Mutations at a nanobody interface with a DUF977 family protein

A helical arginine, flanked by leucine, isoleucine and glutamate side chains, is the most distinctive residue of this site on the target, a DUF977 family protein. The binder is a nanobody of 123 residues. All structures and effects described here come from computation, and none has been measured by experiment.

Target sequence: MARKKTDKERTLIINRIIELVKEQGRITTNDVVAMFGLHRTTAEKYLRVAVEQGGLVRHGRCGIFRDLRATIDFDLKRFSHNKAAA

Starting nanobody: QVQLVESGGGLAQAGGSLRLSCAASGRTIDDYFVAWFRQPPGKEREFVAAGYWFMGGTYYADSVKGRFTISRDNAKNTVYLQMNSLKPEDTAVYYCAASRLARPWRAEEYDYWGQGTQVTVSS

Co-folded model of the target and the binder:
């Protein structure tokens, strides 16, 4: 259920998004919608702020990434012959 | 690291109730998605319920909505699954899982898993 967020709730969610991207390398709009119960348009708005405030990198429709290196690593995996790596 | 231990499984009659517990140790799970999955006999593991108490979100499979409730005890670092109106098809091994980032219903996105607790519902 997508209830309108207060300014404080919005800030907490945006900061959590930044934290998660820095830890995990990548987040998508679908992740944000599912995790926080947001409408898609709200999730996109929060992601734009997270990019600006967190110094993150938008990579087309692939999501929001920690940095340029993370986008390169992502592209290499999806365009190349992947081998299992843990 | 996080260790998860399920408890509370057992035998119940159809229409009865059970409460499962998922006790976490190693780290507080305040900021984690915590979910219950189950594996019925001879079937693949399936999503049951999840919670993300950072912003108060809970998620349920259609088959359990209105019958099962996921909750958390803040002081005990423990998540519960209250199962009411049990049916024989609820028979399964129930697993607790946790992760910092996950779509609630996607088992492969959870980092930590318990060993499971058997729930058996007889007619």
């Amino acid at each position: 259920m997508a209830r309108k967020k207060t300014d404080k709730e919005r800030t907490l969610i945006i900061n959590r998004i930044i934290e998660l991207v820095k830890e995990q390398g990548r987040i998508t709009t679908n992740d944000v919608v599912a995790m926080f119960g947001l409408h898609r348009t709200t999730a996109e708005k929060y992601l734009r702020v997270a990019v600006e405030q967190g110094g993150l990198v938008r990579h087309g429709r692939c999501g929001i990434f920690r940095d340029l290196r993370a986008t390169i690593d992502f592209d290499l995996k999806r365009f190349s012959h992947n081998k299992a790596a843990a | 690291q996080v260790q998860l231990v399920e408890s509370g499984g057992g035998l119940a009659q159809a229409g009865g109730s059970l409460r499962l517990s998922c006790a976490a140790s190693g780290r507080t799970i305040d900021d984690y998605f915590v979910a219950w999955f189950r594996q019925p006999p001879g079937k693949e593991r399936e999503f049951v319920a999840a919670g993300y108490w950072f912003m108060g979100g809970t998620y349920y499979a259609d088959s359990v909505k209105g019958r099962f409730t996921i909750s958390r005890d803040n002081a005990k670092n423990t998540v519960y699954l209250q199962m009411n109106s049990l049916k024989p098809e609820d028979t399964a091994v129930y697993y607790c899982a946790a992760s910092r980032l996950a779509r609630p219903w996607r088992a492969e996105e959870y980092d930590y898993w318990g060993q499971g607790t058997q729930v058996t519902v007889s007619s």

Numbering is sequential along each chain and follows no antibody scheme. In the starting model, the target's arginine, Arg16, forms a salt bridge with Asp31 of the binder's CDR1. CDR2 covers the target's Leu12, Ile13, Met35 and Phe36, while CDR3 extends from its Glu19 and Glu23 to its Asp31 and Ala34. Each round mutates the running best and is compared with it.

1. After Phe33Val, the binder is predicted to gain affinity over the starting design. The CDR1 phenylalanine packs on the target's Met35, whereas valine has no steady contact. The pose shifts: the binder's Tyr59 now packs on Met35 and its Leu101 on the target's Glu19 and Glu23, while its Phe54 leaves the target's Leu12 and Phe36. The smaller side chain may let the loops settle more favorably. Val33 is carried forward.

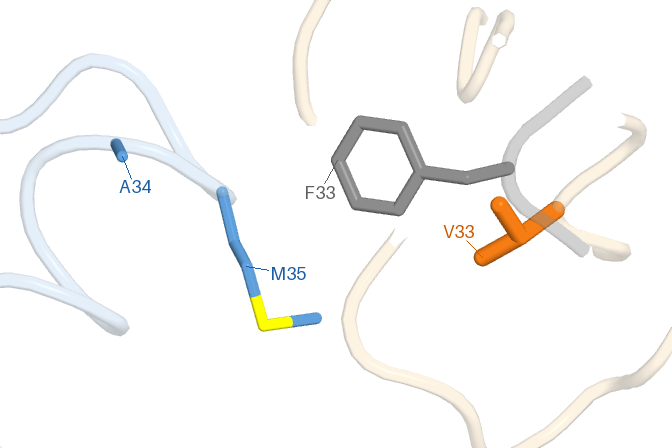
Phe33Val beside the target's Ala34 and Met35, with the old side chain gray, the new one orange and target residues blue. Each close-up shows one of several predicted models, with close polar atoms joined by dashes; only those that persist from model to model count as bonds in the text.

2. The Gly56Glu variant is expected to lose much of its affinity for the target. The CDR2 glycine only grazes the target's Met35, and with glutamate the complex cannot be modelled with confidence. There may be no room for a side chain here, or the loop may need a backbone conformation that favors glycine. Gly56 stays.

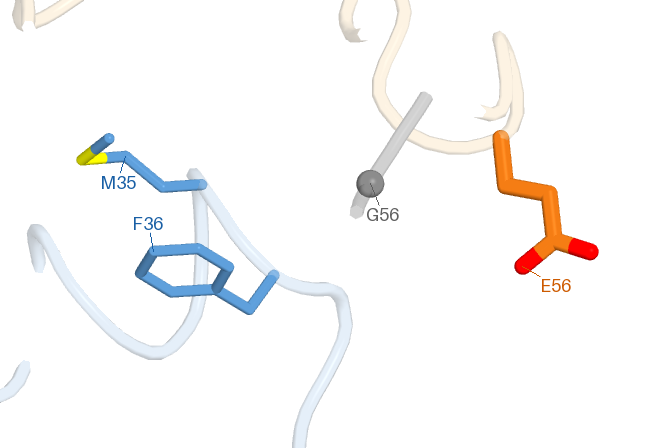
Gly56Glu laid onto the earlier design's pose, with the target's Met35 and Phe36.

3. With Trp105Tyr on the binder, predicted affinity falls far below that of the running best. The CDR3 tryptophan rests on the target's Ala34 and Met35, but the tyrosine variant has no reliable placement. A smaller ring with a polar hydroxyl plausibly covers this nonpolar surface less well, or gives the loop less support. Trp105 is kept.

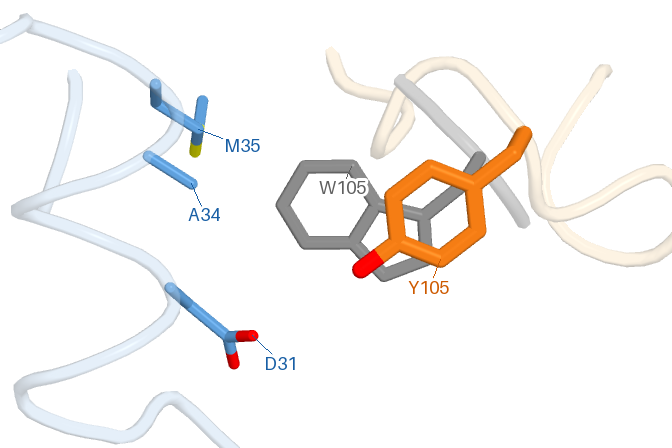
Trp105Tyr with the target's Asp31, Ala34 and Met35.

4. For Met55Leu, computed binding goes up. Methionine at this CDR2 position lies against the target's Leu12, Ile13 and Phe36. Leucine keeps these partners and adds the target's Arg16, and the binder's Phe54 returns to Leu12. A branched, less flexible side chain probably fits this greasy patch more snugly, and Leu55 joins the running best.

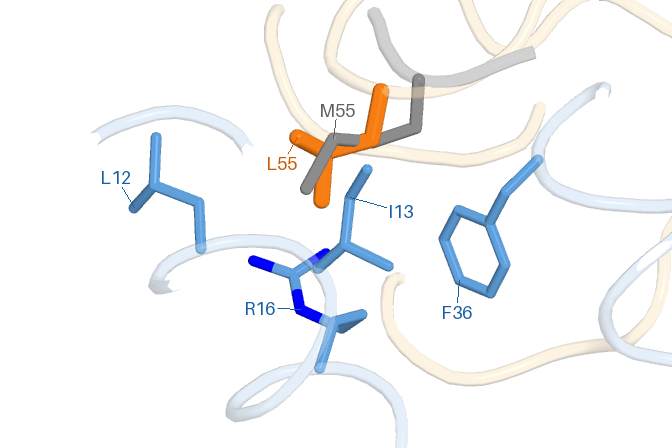
Met55Leu with the target's Leu12, Ile13, Arg16 and Phe36.

5. According to the prediction, Gly57Pro makes the binder far better at holding the target. Glycine has no lasting contact, whereas proline packs on the target's Phe36 and Gly37. As the pose shifts, the binder's Val33 reaches the target's Met35 and its Phe54 regains Phe36. The binder's Leu55 trades the target's Arg16 and Phe36 for Glu9, and its Asp31 loses a backbone hydrogen bond to Arg16. Proline likely stiffens CDR2 while supplying a small nonpolar surface. Pro57 is carried forward.

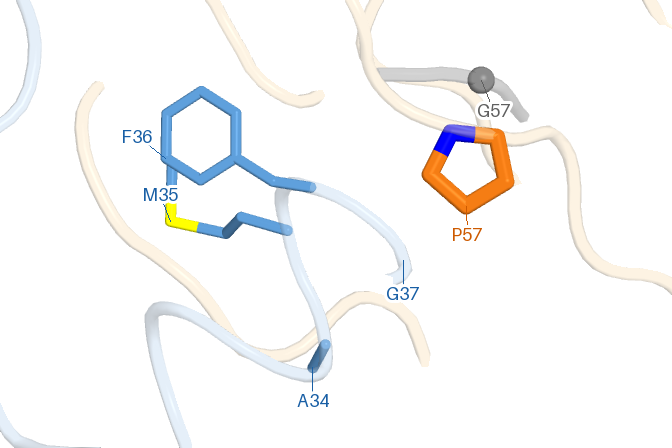
Gly57Pro with the target's Ala34, Met35, Phe36 and Gly37.

6. After Ala102Phe, the model shows a loss in affinity relative to the running best. The CDR3 alanine merely brushes the target's Met35, and phenylalanine packs against it. However, the binder's Leu101 loses the target's Met35 and Asp31, and its Phe54 loses the target's Phe36. The ring appears to displace useful packing, for which a new contact between the binder's Arg100 and the target's Gln24 does not compensate. Ala102 remains.

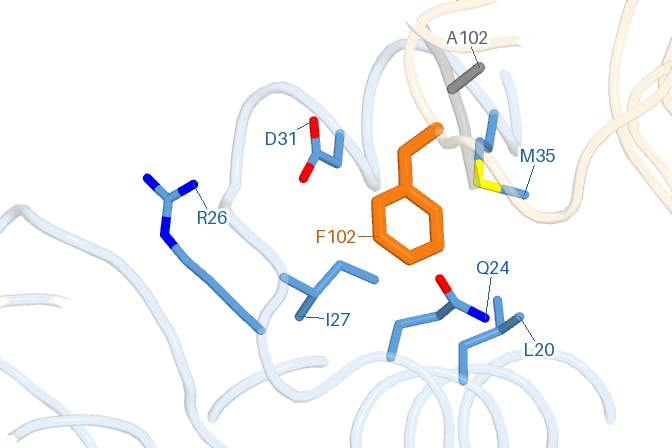
Ala102Phe with the target's Leu20, Gln24, Arg26, Ile27, Asp31 and Met35.

7. The Pro104Asn variant is predicted to lose a great deal of affinity. Proline in CDR3 sits on the target's Ala34, while asparagine finds no stable partner. The binder's Arg103 also comes away from the target's Asn30 and Ala34, and its Leu101 exchanges the target's Asp31 for Leu20. Proline probably both covers the alanine and holds its neighbors in position, so it is retained.

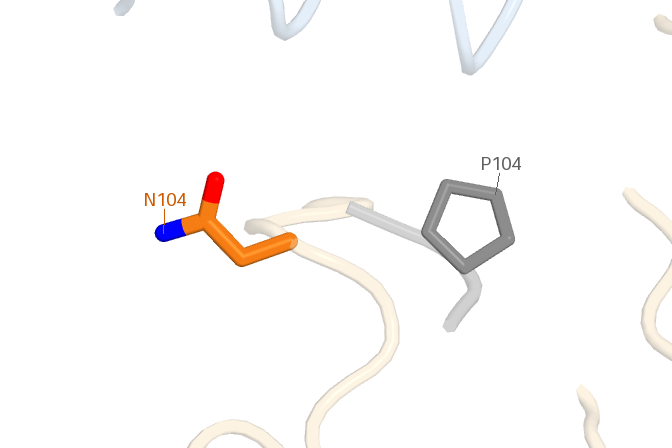
Pro104Asn with the old binder laid onto the new pose, where no target residue is close enough to be drawn.

8. With Pro57Met on the binder, modelled affinity decreases sharply relative to the running best. Methionine reaches the same target residues as proline, Phe36 and Gly37, but the pose moves. The binder's Tyr59 and Leu55 gain contacts, while its Asp31 loses the salt bridge to the target's Arg16, its Val33 leaves the target's Met35, and its Tyr52 leaves Phe36. Since proline outperforms both glycine and methionine, its advantage seems to lie in its compact ring and restrained backbone. Pro57 stays.

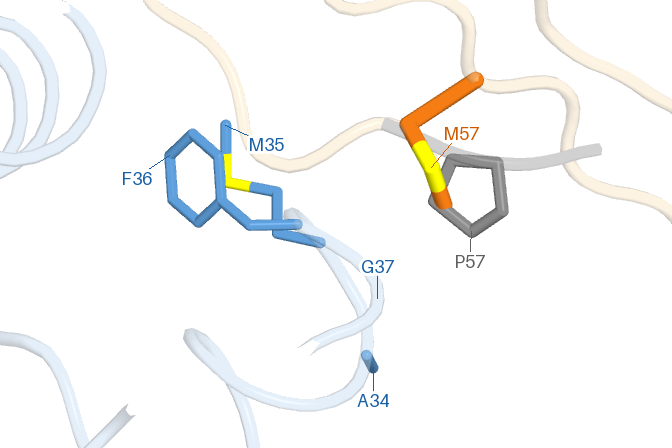
Pro57Met with the target's Ala34, Met35, Phe36 and Gly37.

9. For Arg100Leu, predicted binding goes down steeply. The CDR3 arginine forms salt bridges with the target's Glu19 and Glu23 and packs on its Leu20, although it lies near the like charge of its Arg16. Leucine removes that repulsion along with both bridges, and no dependable pose emerges. Attraction to the glutamates seems to outweigh the repulsion, and Arg100 is kept.

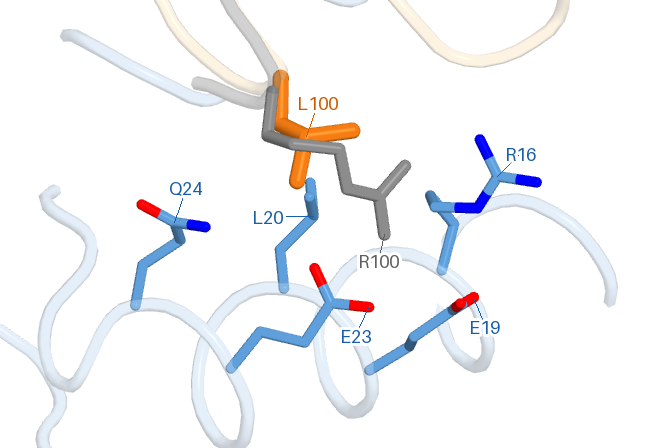
Arg100Leu laid onto the earlier design's pose, with the target's Arg16, Glu19, Leu20, Glu23 and Gln24.

10. According to the prediction, Arg100Pro makes the binder much worse at holding the target. In place of arginine's salt bridges, proline makes only glancing contact with the target's Arg16, Leu20, Gln24 and Met35. Both replacements tried here are shorter and uncharged, which suggests that the position needs reach and positive charge. The running best is unchanged.

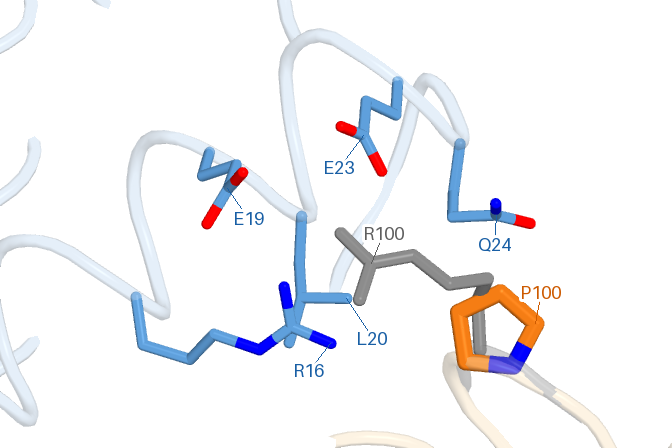
Arg100Pro with the target's Arg16, Glu19, Leu20, Glu23 and Gln24.

11. After Tyr52Asp, the binder is expected to show a large loss in affinity. The CDR2 tyrosine hydrogen-bonds to the target's Arg16 and packs on its Met35 and Phe36. Aspartate forms a salt bridge with Arg16 but gives up the packing. In the shifted pose, the binder's Asp31 loses its own bridge to Arg16, and its Phe54 leaves that residue too. One salt bridge thus replaces another, apparently at the cost of the ring's hydrophobic cover. Tyr52 remains.

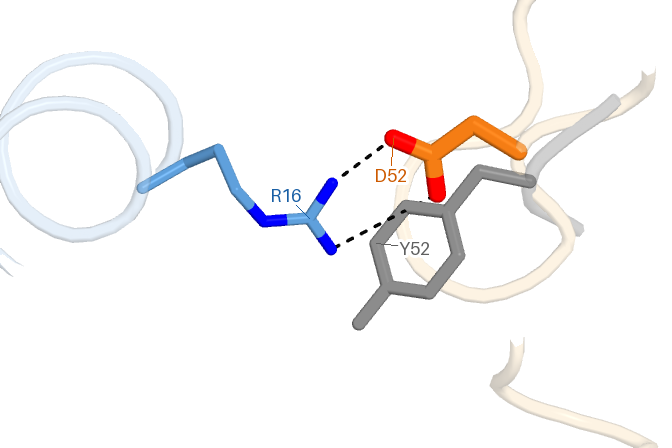
Tyr52Asp with the target's Arg16, the old binder laid onto the new pose.

12. The Gly56Leu variant is computed to lose much of its affinity for the target. Glycine now lightly touches the target's Met35 and Phe36, yet leucine, despite matching their chemistry, leaves the binder's placement uncertain. Because glutamate fares as poorly, the likely obstacle is bulk or backbone geometry and not charge alone. Gly56 is retained.

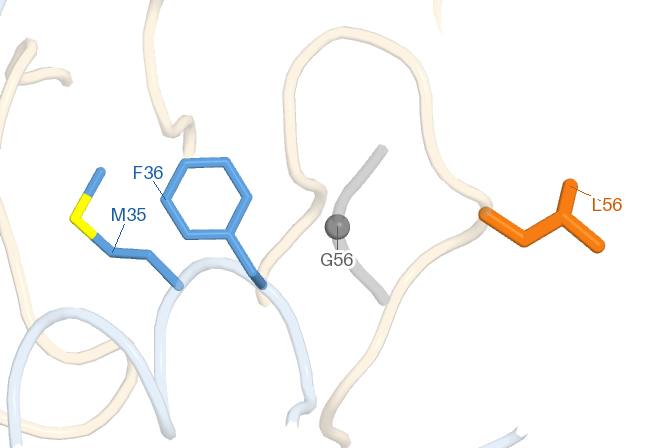
Gly56Leu laid onto the earlier design's pose, with the target's Met35 and Phe36.

13. With Tyr52Phe on the binder, predicted affinity drops far below that of the running best. The ring still packs on the target's Met35 and Phe36, but the hydroxyl and its hydrogen bond to the target's Arg16 are gone. Although the binder's Asp31 gains a backbone hydrogen bond to Arg16, its Tyr59, Arg100 and Arg103 lose packing on the target's Ala34, Leu20 and Asn30, respectively. Taken with the aspartate result, this implies that both ring and hydroxyl matter. Tyr52 stays.

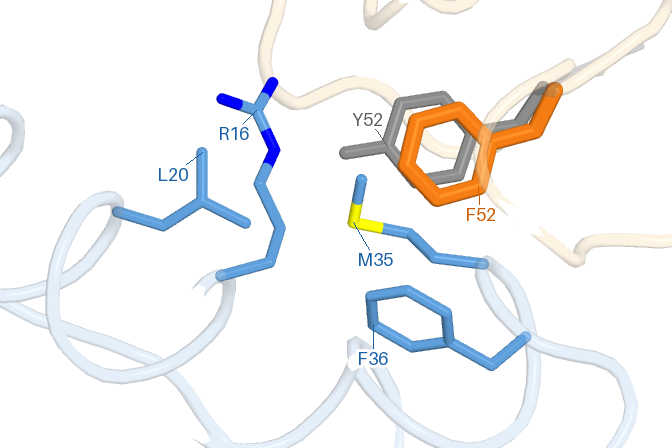
Tyr52Phe with the target's Arg16, Leu20, Met35 and Phe36.

14. For Ala102Trp, modelled binding goes down by a wide margin. Tryptophan packs on the target's Ala34 and Met35, going well beyond alanine's faint contact. As with phenylalanine, the binder's Phe54 loses the target's Phe36 and its Leu101 loses the target's Asp31; its Arg103 also leaves the target's Asn30. The penalty grows with ring size, consistent with crowding, and Ala102 is kept.

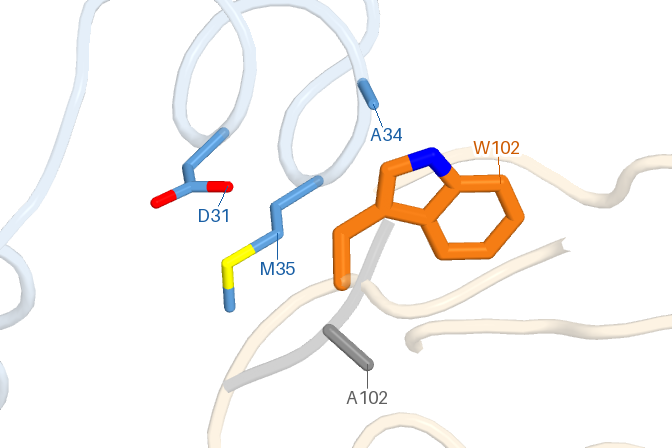
Ala102Trp with the target's Asp31, Ala34 and Met35.

15. According to the prediction, Glu109Met makes the binder neither appreciably better nor worse at holding the target. The CDR3 glutamate lies near the like charge of the target's Asp31, which methionine only skims. Removing that charge brings no evident benefit, perhaps because water screens the repulsion at the edge of the interface. The running best keeps Glu109.

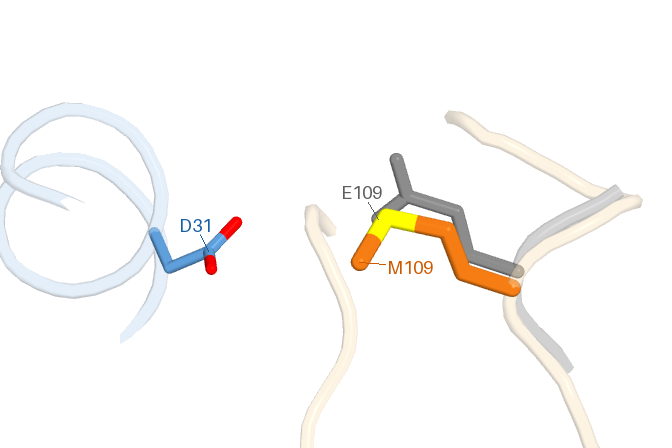
Glu109Met with the target's Asp31.

16. After Tyr59Lys, the binder shows a large predicted loss in affinity. The CDR2 tyrosine hydrogen-bonds to the backbone of the target's Ala34 and also packs on that residue. Lysine preserves a hydrogen bond but not the packing, suggesting that a flexible, charged chain cannot stand in for the flat ring. Tyr59 remains.

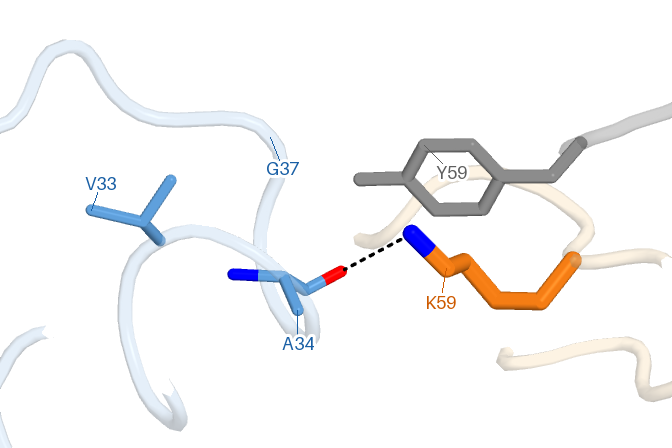
Tyr59Lys with the target's Val33, Ala34 and Gly37.

The best design overall is Phe33Val + Met55Leu + Gly57Pro. Its interface is modelled with confidence, and its predicted binding is far better than that of the starting nanobody.

Final nanobody: QVQLVESGGGLAQAGGSLRLSCAASGRTIDDYVVAWFRQPPGKEREFVAAGYWFLGPTYYADSVKGRFTISRDNAKNTVYLQMNSLKPEDTAVYYCAASRLARPWRAEEYDYWGQGTQVTVSS

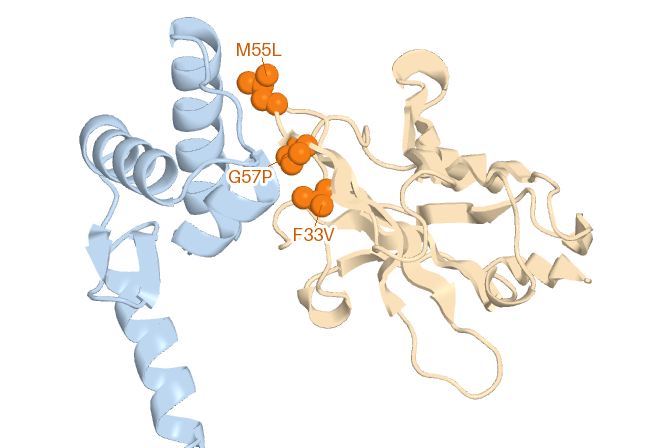
The whole final complex, with the target pale blue, the binder pale orange and the side chains that differ from the start as orange spheres.

The predictions favor a binder that combines close nonpolar packing with a few well-placed polar groups. In CDR2, they favor tyrosine at 52 to link the target's Arg16 with its Met35 and Phe36, leucine at 55 against its Leu12 and Ile13, proline at 57 over its Phe36 and Gly37, and tyrosine at 59 on its Ala34. In CDR3, they favor arginine at 100 for the target's Glu19 and Glu23, with proline at 104 and tryptophan at 105 covering Ala34. The binder's Asp31 and Arg103 add salt bridges to the target's Arg16 and Asp31, respectively, and its Phe54 and Leu101 add packing, although none of these positions is tested by mutation.

Elsewhere the models prefer small residues: valine over phenylalanine at binder position 33, glycine at 56 and alanine at 102. Position 109 accepts either glutamate or methionine. The predictions argue against adding bulk at 56 or 102, removing the charge at 100, replacing either interface proline, or substituting an aromatic residue at 52, 59 or 105 with one that keeps only part of its chemistry.